Side-chain changes in a minibinder against UPF0122 protein BHW43_09035

The target was the UPF0122 protein BHW43_09035 from Phascolarctobacterium.

Target sequence: MSAEEIFAQRMRLGRLFDIYGGLLTAKQKQCLGLYFYDDLSLSEISEELGVSRQAVHDLLKRVEQLLERYEASLKVLSREEELHAKLQQAIDLLETPDEAKKDEAVQMLKELCNEGR

Starting binder sequence: SNREQLNTLLAAFKELAFRVNDRKAEREALEIVAKSKDNLEGYKKAFEKLKKLVDKVFKKYPWIQKSERANDRYLVKRIKKMIEKIEKEIASQ

Here is the predicted structure of the unmutated complex.
């Protein structure tokens, strides 16, 4: 896995943690917070939690899988990304001085409002 | 590798541009990397351009550094660490 793929995967996990972190146990939140926000190595987390490095690695892997299962069922991140993309597209259309593009943007925004019902 | 580090910084910047909703900055970053020559001089030039673009975005959207979302503040921290690491490696050459 390339360095940019590792970075992208880490950012995805952070977004999932922001969305679903309230569904995690206290231990899961603590471990993930040490990993993400305190930027601790597995060894440092191991020392902090009093468990082996392998136990930390396994816990982080299980939490990542759990967060992905929540996302697969609930799709909160996916829907936020779709909404963001559609809103950006409407903004791009409106920033072009073209009456037809303005009408297209308005129609797109009306459709988004109806989907939110 | 130098190319890998440049691509990782680009990926981080694309995420920043997404969060501040600045597609022009994203396109500018993509062009910087796409036009860079695959050699040491091209790497250094592209890095300096990306660094300036990061500074510009931080000045234009200062709220991102103090965002209520911890994940945003973490992204900012990671970008700064990447830049510092690359600066130190270039200086040691």
């Amino acid at each position: 896995m390339s360095a940019e793929e590792i970075f992208a995967q880490r950012m995805r996990l952070g977004r999932l943690f922001d969305i679903y972190g309230g569904l995690l146990t206290a231990k899961q939140k603590q471990c993930l917070g040490l990993y993400f926000y305190d930027d601790l190595s597995l060894s440092e987390i191991s020392e902090e939690l009093g468990v082996s490095r392998q136990a930390v690695h396994d816990l982080l892997k299980r939490v990542e899988q759990l967060l992905e299962r929540y996302e697969a069922s609930l799709k909160v991140l996916s829907r936020e990304e779709e909404l963001h993309a559609k809103l950006q597209q409407a903004i791009d259309l409106l920033e072009t001085p073209d009456e037809a593009k303005k009408d297209e943007a308005v129609q797109m925004l009306k459709e988004l409002c109806n989907e939110g019902r | 590798s130098n190319r890998e580090q440049l691509n990782t910084l680009l990926a981080a910047f694309k995420e920043l541009a997404f969060r501040v909703n600045d597609r022009k900055a994203e396109r500018e970053a993509l062009e910087i990397v796409a036009k860079s020559k695959d050699n040491l001089e091209g790497y250094k030039k592209a890095f300096e351009k990306l660094k300036k673009l990061v500074d510009k975005v931080f000045k234009k959207y200062p709220w991102i550094q103090k965002s209520e979302r911890a994940n945003d503040r973490y992204l900012v921290k990671r970008i700064k660490k990447m830049i510092e690491k690359i600066e130190k490696e270039i200086a040691s050459q």

Nothing was measured in a laboratory, and every structure and outcome was a computed prediction.

1. Against the target, phenylalanine in place of Thr8 made for an unchanged binder in the prediction. Threonine, in the binder's first helix, had only grazed target Ala3, Glu4 and Phe7. The ring rested on target Ala3 and Ile6, but this added nonpolar contact brought no evident advantage, and the starting design was kept.

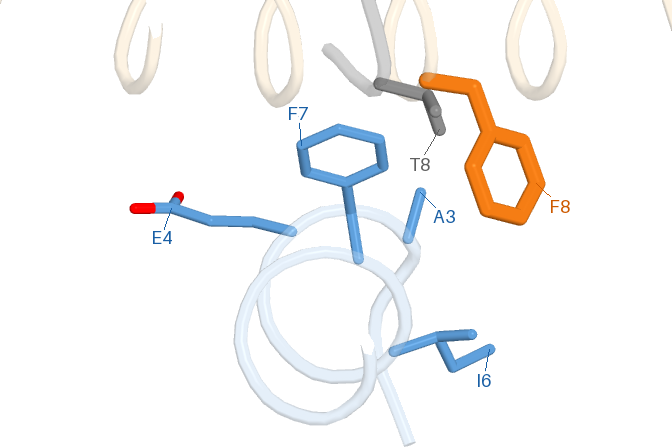
Phenylalanine (orange) in place of binder Thr8 (gray), with target Ala3, Glu4, Ile6 and Phe7 in blue. Each close-up shows one of several predicted models, with close polar atoms joined by dashes; some don't hold up in repeat predictions, and the text doesn't count them.

2. The computed outcome of glutamate in place of Arg78 was no real change in binding. Arginine, in the binder's fifth helix, had sat near the similarly positive target Arg10. Glutamate lay against target Phe7 but approached the negative target Asp39, so the reversal may have traded one repulsion for another. It was not carried forward.

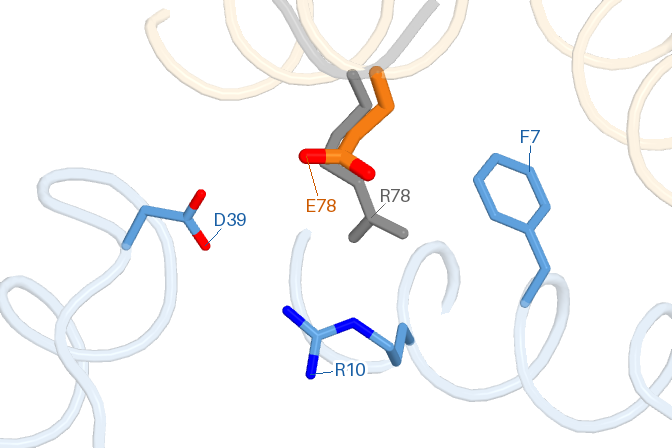
Glutamate in place of binder Arg78, with target Phe7, Arg10 and Asp39.

3. Histidine in place of Ala11, with aspartate in place of Met82, had an effect modelled as neutral for binding. In the first helix, histidine kept alanine's contact with target Glu4 and also reached Phe7. In the fifth, aspartate gave up methionine's contact with that same ring. Gain and loss may have cancelled, although neither change was tried alone, and neither was kept.

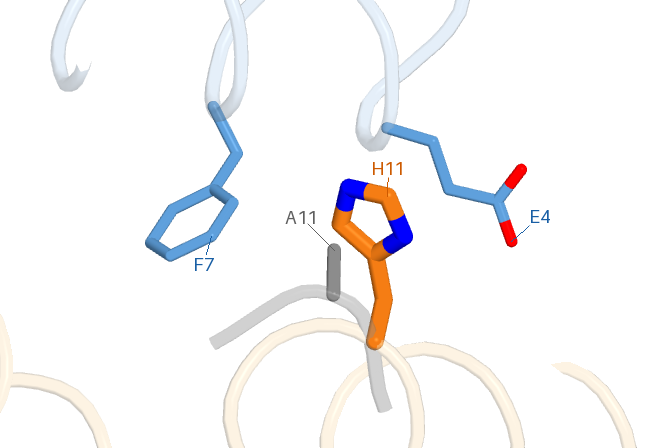
Histidine in place of binder Ala11, with target Glu4 and Phe7.

4. With methionine in place of Phe18, the binder was expected to bind the target equally well. The first-helix phenylalanine had leaned on target His84, which methionine scarcely reached. This suggested that close packing there contributed little, and the starting design remained the best so far.

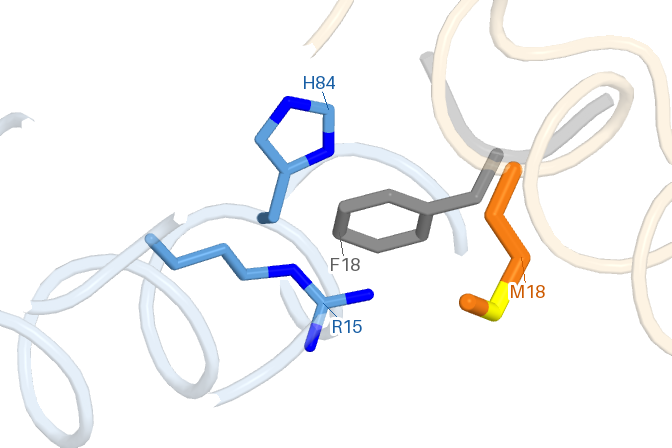
Methionine in place of binder Phe18, with target Arg15 and His84.

5. With methionine in place of Ala12 and leucine in place of Glu15, predicted binding went down. In the binder's first helix, Ala12 had rested against target Phe7, and Glu15 had formed a salt bridge with target Arg15. The mutant could not be placed reliably on the target, so its contacts were unknown. Crowding at position 12 or loss of the charge pair could have been responsible, and both changes were discarded.

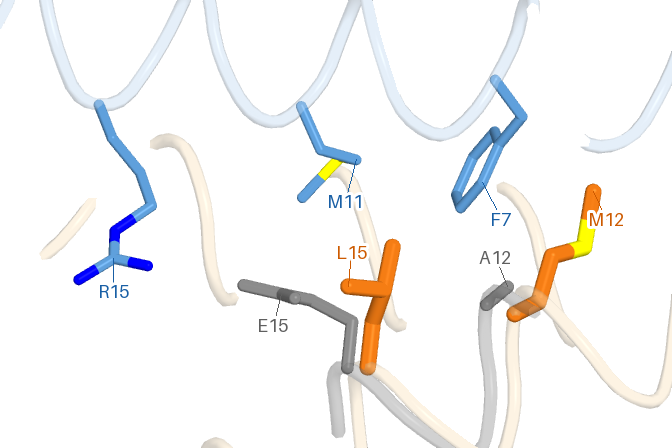
Leucine in place of binder Glu15 and methionine in place of binder Ala12, with target Phe7, Met11 and Arg15.

6. For the mutant with serine in place of Phe18 and glycine in place of Asn71, computed affinity was maintained. Serine, like methionine before it, only brushed target His84. In the fifth helix, glycine lost asparagine's packing against target Gly14 and Asp18, but its backbone hydrogen-bonded to Asp18, and binder Arg69 formed a salt bridge with the same residue. These polar contacts may have offset the lost packing. The mutant was set aside.

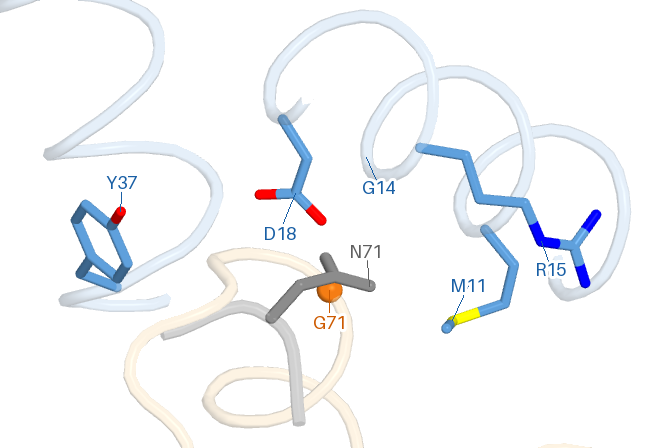
Glycine in place of binder Asn71, with target Met11, Gly14, Arg15 and Asp18.

7. Glutamate in place of Asn71 and glutamine in place of Lys77, both in the fifth helix, made for a binder of about the same predicted strength. Glutamate formed a salt bridge with target Arg15 but also brought its charge close to target Asp18, which may have cancelled the benefit. Glutamine hydrogen-bonded to the backbone of target Tyr37, a residue that lysine had hardly reached. Neither change was retained.

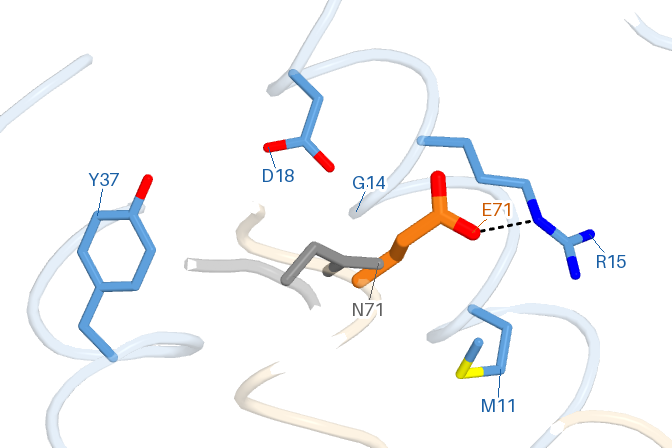
Glutamate in place of binder Asn71, with target Met11, Gly14, Arg15 and Asp18.

8. The outcome of leucine in place of Ala70 was no real change in modelled binding. Both side chains lay against target Tyr37 from the fifth helix. Leucine offered more nonpolar surface but found no additional partner, so alanine appeared sufficient and stayed.

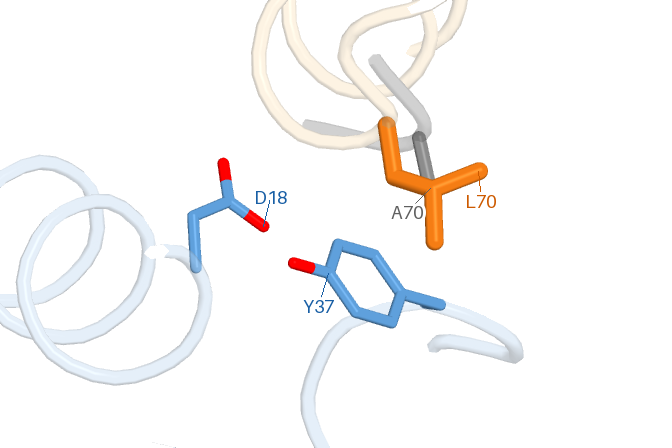
Leucine in place of binder Ala70, with target Asp18 and Tyr37.

9. Tyrosine in place of Glu15 had an effect predicted to be unfavorable for binding. No dependable arrangement of the complex emerged, so the ring's contacts could not be described. Because this first-helix change stood alone, it pointed more directly to the value of glutamate's salt bridge with target Arg15, which an uncharged tyrosine could not reproduce. Glutamate was retained.

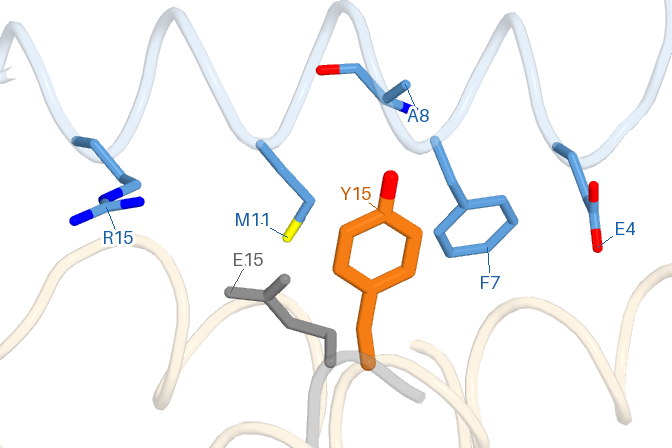
Tyrosine in place of binder Glu15, with target Phe7, Met11 and Arg15.

10. Given histidine in place of Arg23, the binder was predicted to hold the target equally well. From the second helix, arginine had lain along target Gln88 and paired with the carboxylate of target Asp92. The shorter histidine kept the packing and lost the salt bridge, which therefore seemed dispensable, although new contacts elsewhere may have compensated. The change was not adopted.

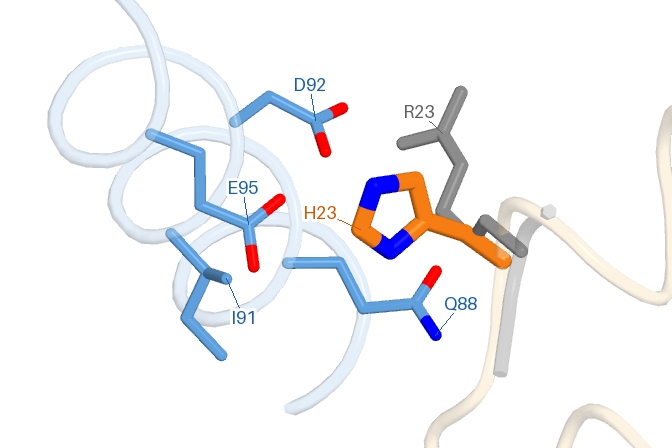
Histidine in place of binder Arg23, with target Gln88, Ile91, Asp92 and Glu95.

11. With histidine in place of Lys77, computed binding stayed put. This fifth-helix position exchanged a glancing contact with target Tyr37 for an equally faint one with target Asp39, in a loop. Binder Lys81 also lost its salt bridge to that aspartate, at no apparent cost. The starting design was still the best so far.

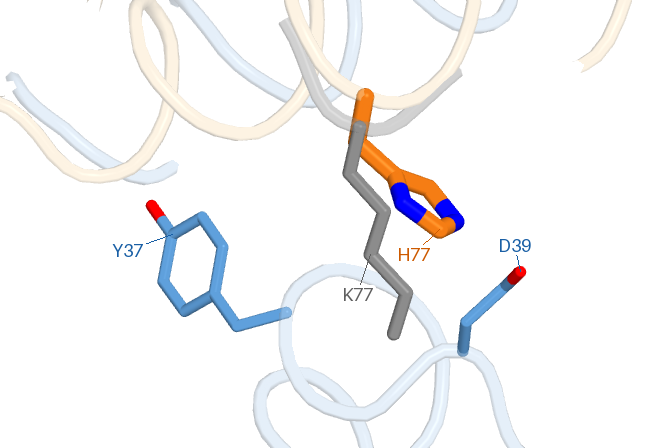
Histidine in place of binder Lys77, with target Tyr37 and Asp39.

12. In the mutant with phenylalanine in place of Tyr74, predicted affinity was maintained. The fifth-helix tyrosine had hydrogen-bonded to target Arg10, Asp39 and the backbone of Phe36, while nestling against target Met11, Phe36 and Tyr37. Without the hydroxyl those bonds disappeared, but the ring still met Met11 and Phe36, and now Asp39. The hydroxyl thus appeared to add little, though removing it offered no advantage and tyrosine stayed.

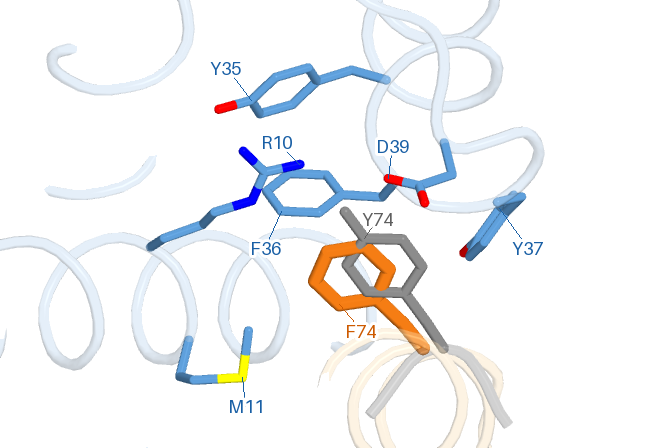
Phenylalanine in place of binder Tyr74, with target Arg10, Met11, Phe36, Tyr37 and Asp39.

13. Against the target, valine in place of Glu15 made for a worse binder in the prediction, and it was dropped. The mutant's position on the target was too uncertain to interpret. Valine is a poor helix former, but the feature it shared with leucine and tyrosine was the absence of negative charge. Loss of the pairing with target Arg15 was therefore the simplest explanation for all three results.

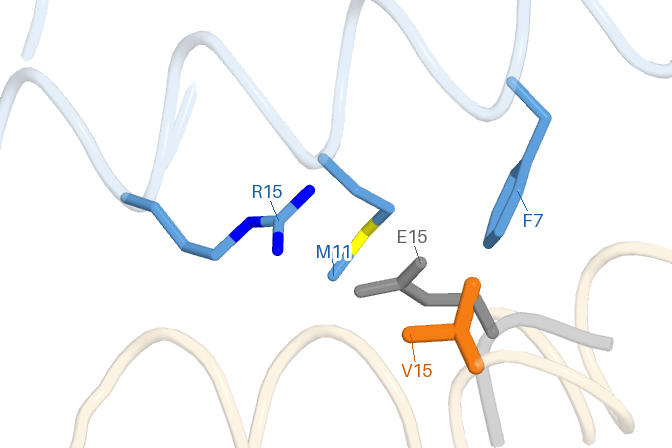
Valine in place of binder Glu15, with target Phe7, Met11 and Arg15.

14. The modelled outcome of asparagine in place of the binder's Glu4 was no appreciable change in binding. Near the beginning of the first helix, glutamate had only skimmed target Ala3, and asparagine made no lasting contact. The position probably lay too far toward the edge of the interface to matter, and it was left as it was.

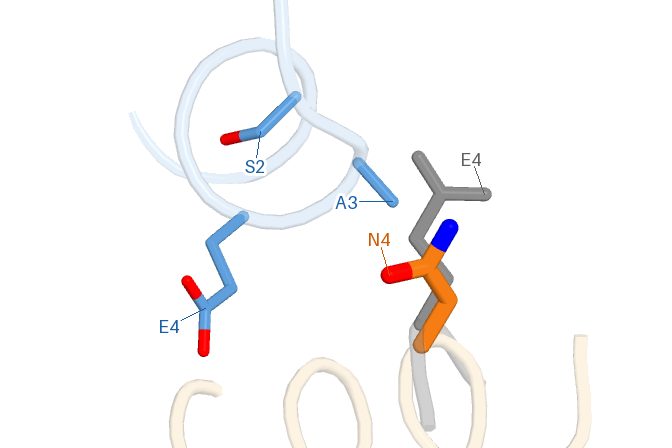
Asparagine in place of binder Glu4, with target Ser2, Ala3 and Glu4.

15. Leucine in place of Arg69, with phenylalanine in place of Arg78, had an effect computed to be favorable for binding. Binder Arg69, in a loop, had lacked a steady partner, whereas leucine settled against target Asp18. In the fifth helix, phenylalanine removed a positive charge near target Arg10 and lay against target Phe7. Glutamate had done both without benefit, but an uncharged ring plausibly suited this spot between target Arg10 and Asp39 better. The backbone of binder Ala70 also gained a hydrogen bond to target Asp18. Neither change could be credited alone, and the double mutant became the best design so far.

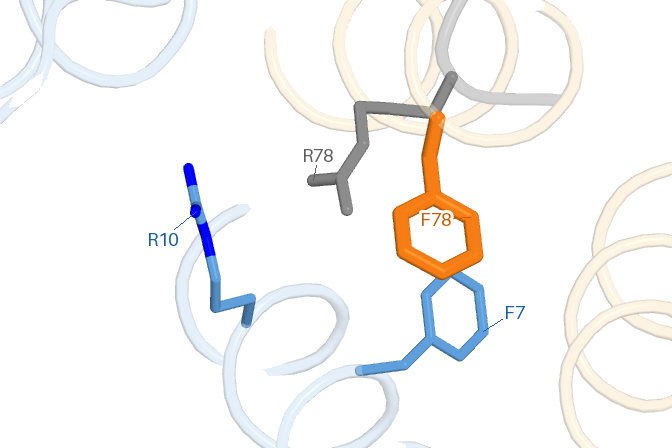
Phenylalanine in place of binder Arg78, with target Phe7 and Arg10.

16. When leucine in place of Thr8 was added to that design, the binder was expected to bind the target better. Threonine had by then rested on target Ala3 alone, while leucine spanned target Ala3, Glu4 and Phe7, although binder Ala11 lost its contact with that glutamate. Phenylalanine at this first-helix position had brought no gain in the starting design, so leucine's shape probably mattered along with its nonpolar character, though the backgrounds differed. Leucine was carried forward.

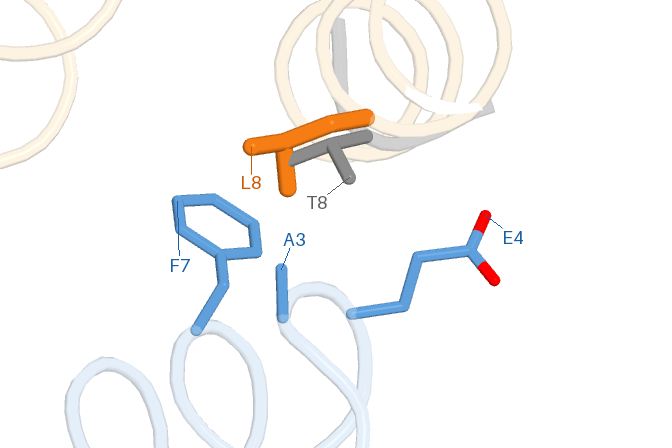
Leucine in place of binder Thr8, with target Ala3, Glu4 and Phe7.

17. With aspartate in place of Lys77, modelled binding went down. In the best design so far, this fifth-helix lysine hydrogen-bonded to the backbone of target Tyr37, whereas aspartate held no steady contact. Glutamine and histidine, both able to donate hydrogen bonds, had been tolerated in the starting design. A short, negative side chain may have been a poor match for a backbone carbonyl and for the neighboring target Asp38 and Asp39. Lysine was kept.

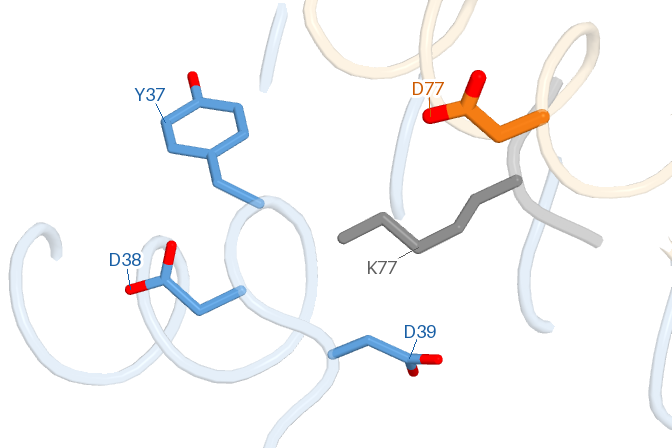
Aspartate in place of binder Lys77, with target Tyr37, Asp38 and Asp39.

18. For the mutant with lysine in place of Arg73, predicted affinity decreased. From the fifth helix, arginine had both lain against target Tyr37 and hydrogen-bonded to its backbone. Lysine preserved the charge but neither contact, which suggested that arginine's longer reach and flat guanidinium group were what counted. The change was discarded.

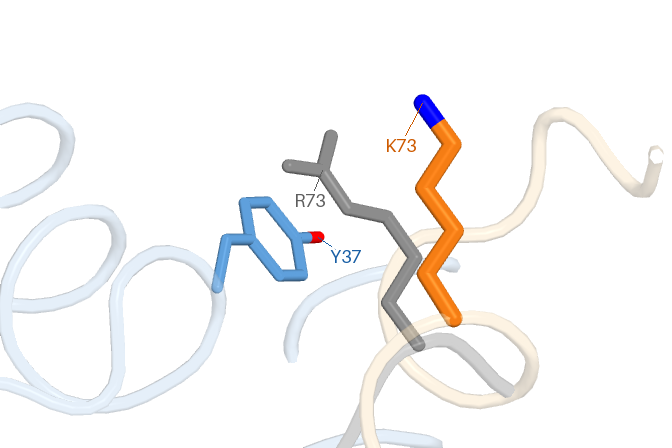
Lysine in place of binder Arg73, with target Tyr37.

19. Against the target, threonine in place of Asn71 made for a better binder in the prediction. The fifth-helix asparagine had touched target Met11, Gly14 and Arg15, with its backbone hydrogen-bonded to target Asp18. Threonine kept that bond and the packing against Met11 and Arg15, and added hydrogen bonds to Asp18 and to the backbone of Gly14 and Arg15. Glycine and glutamate had brought no gain in earlier double mutants, so a compact side chain bearing a hydroxyl seemed especially suited to this stretch of target helix. Threonine was kept.

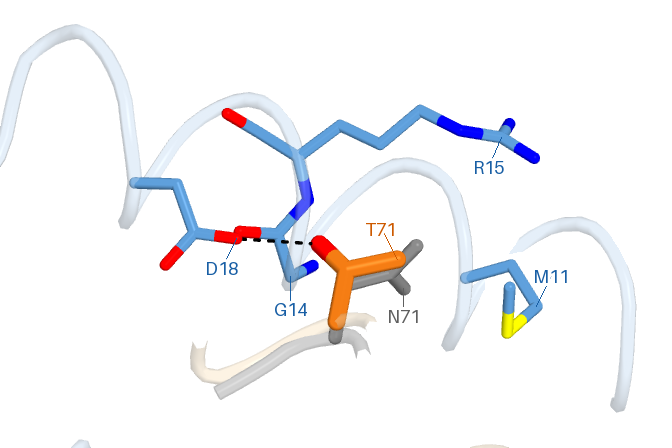
Threonine in place of binder Asn71, with target Met11, Gly14, Arg15 and Asp18.

The best design overall combined leucine in place of Thr8, leucine in place of Arg69, threonine in place of Asn71 and phenylalanine in place of Arg78. It was predicted to bind far better than the starting design, and its interface was modelled with confidence.

Final binder sequence: SNREQLNLLLAAFKELAFRVNDRKAEREALEIVAKSKDNLEGYKKAFEKLKKLVDKVFKKYPWIQKSELATDRYLVKFIKKMIEKIEKEIASQ

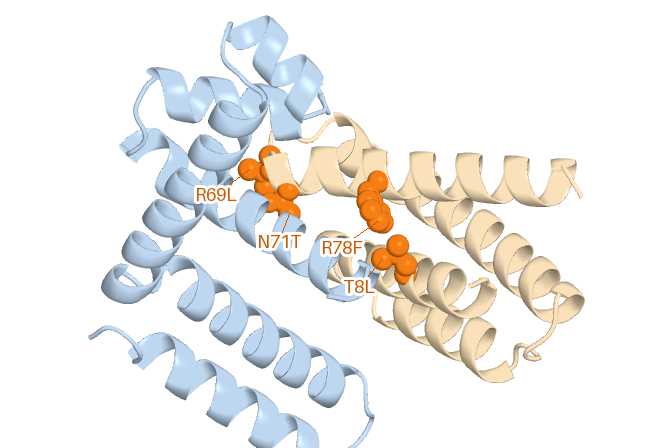
The whole final complex, with the target in pale blue, the binder in pale orange and the side chains that differ from the start as orange spheres.

The predictions favored a binder whose first and fifth helices covered target Phe7 and Met11 with largely nonpolar side chains. Binder Leu8, Ala12, Tyr74, Leu75 and Phe78 provided that cover. Leucine was the preferred residue of those tried at position 8, and either tyrosine or phenylalanine served at 74. Binder Phe78 and Leu69 were supported only as a pair.

Around this patch, the predictions favored specific polar partners: glutamate at binder position 15 for target Arg15, threonine at 71 for target Gly14, Arg15 and Asp18, and arginine at 73 and a hydrogen-bond donor such as lysine at 77 for the backbone of target Tyr37. Binder positions 4, 18, 23 and 70 tolerated the changes tried. The changes to avoid were nonpolar or aromatic residues in place of Glu15, lysine in place of Arg73 and aspartate in place of Lys77.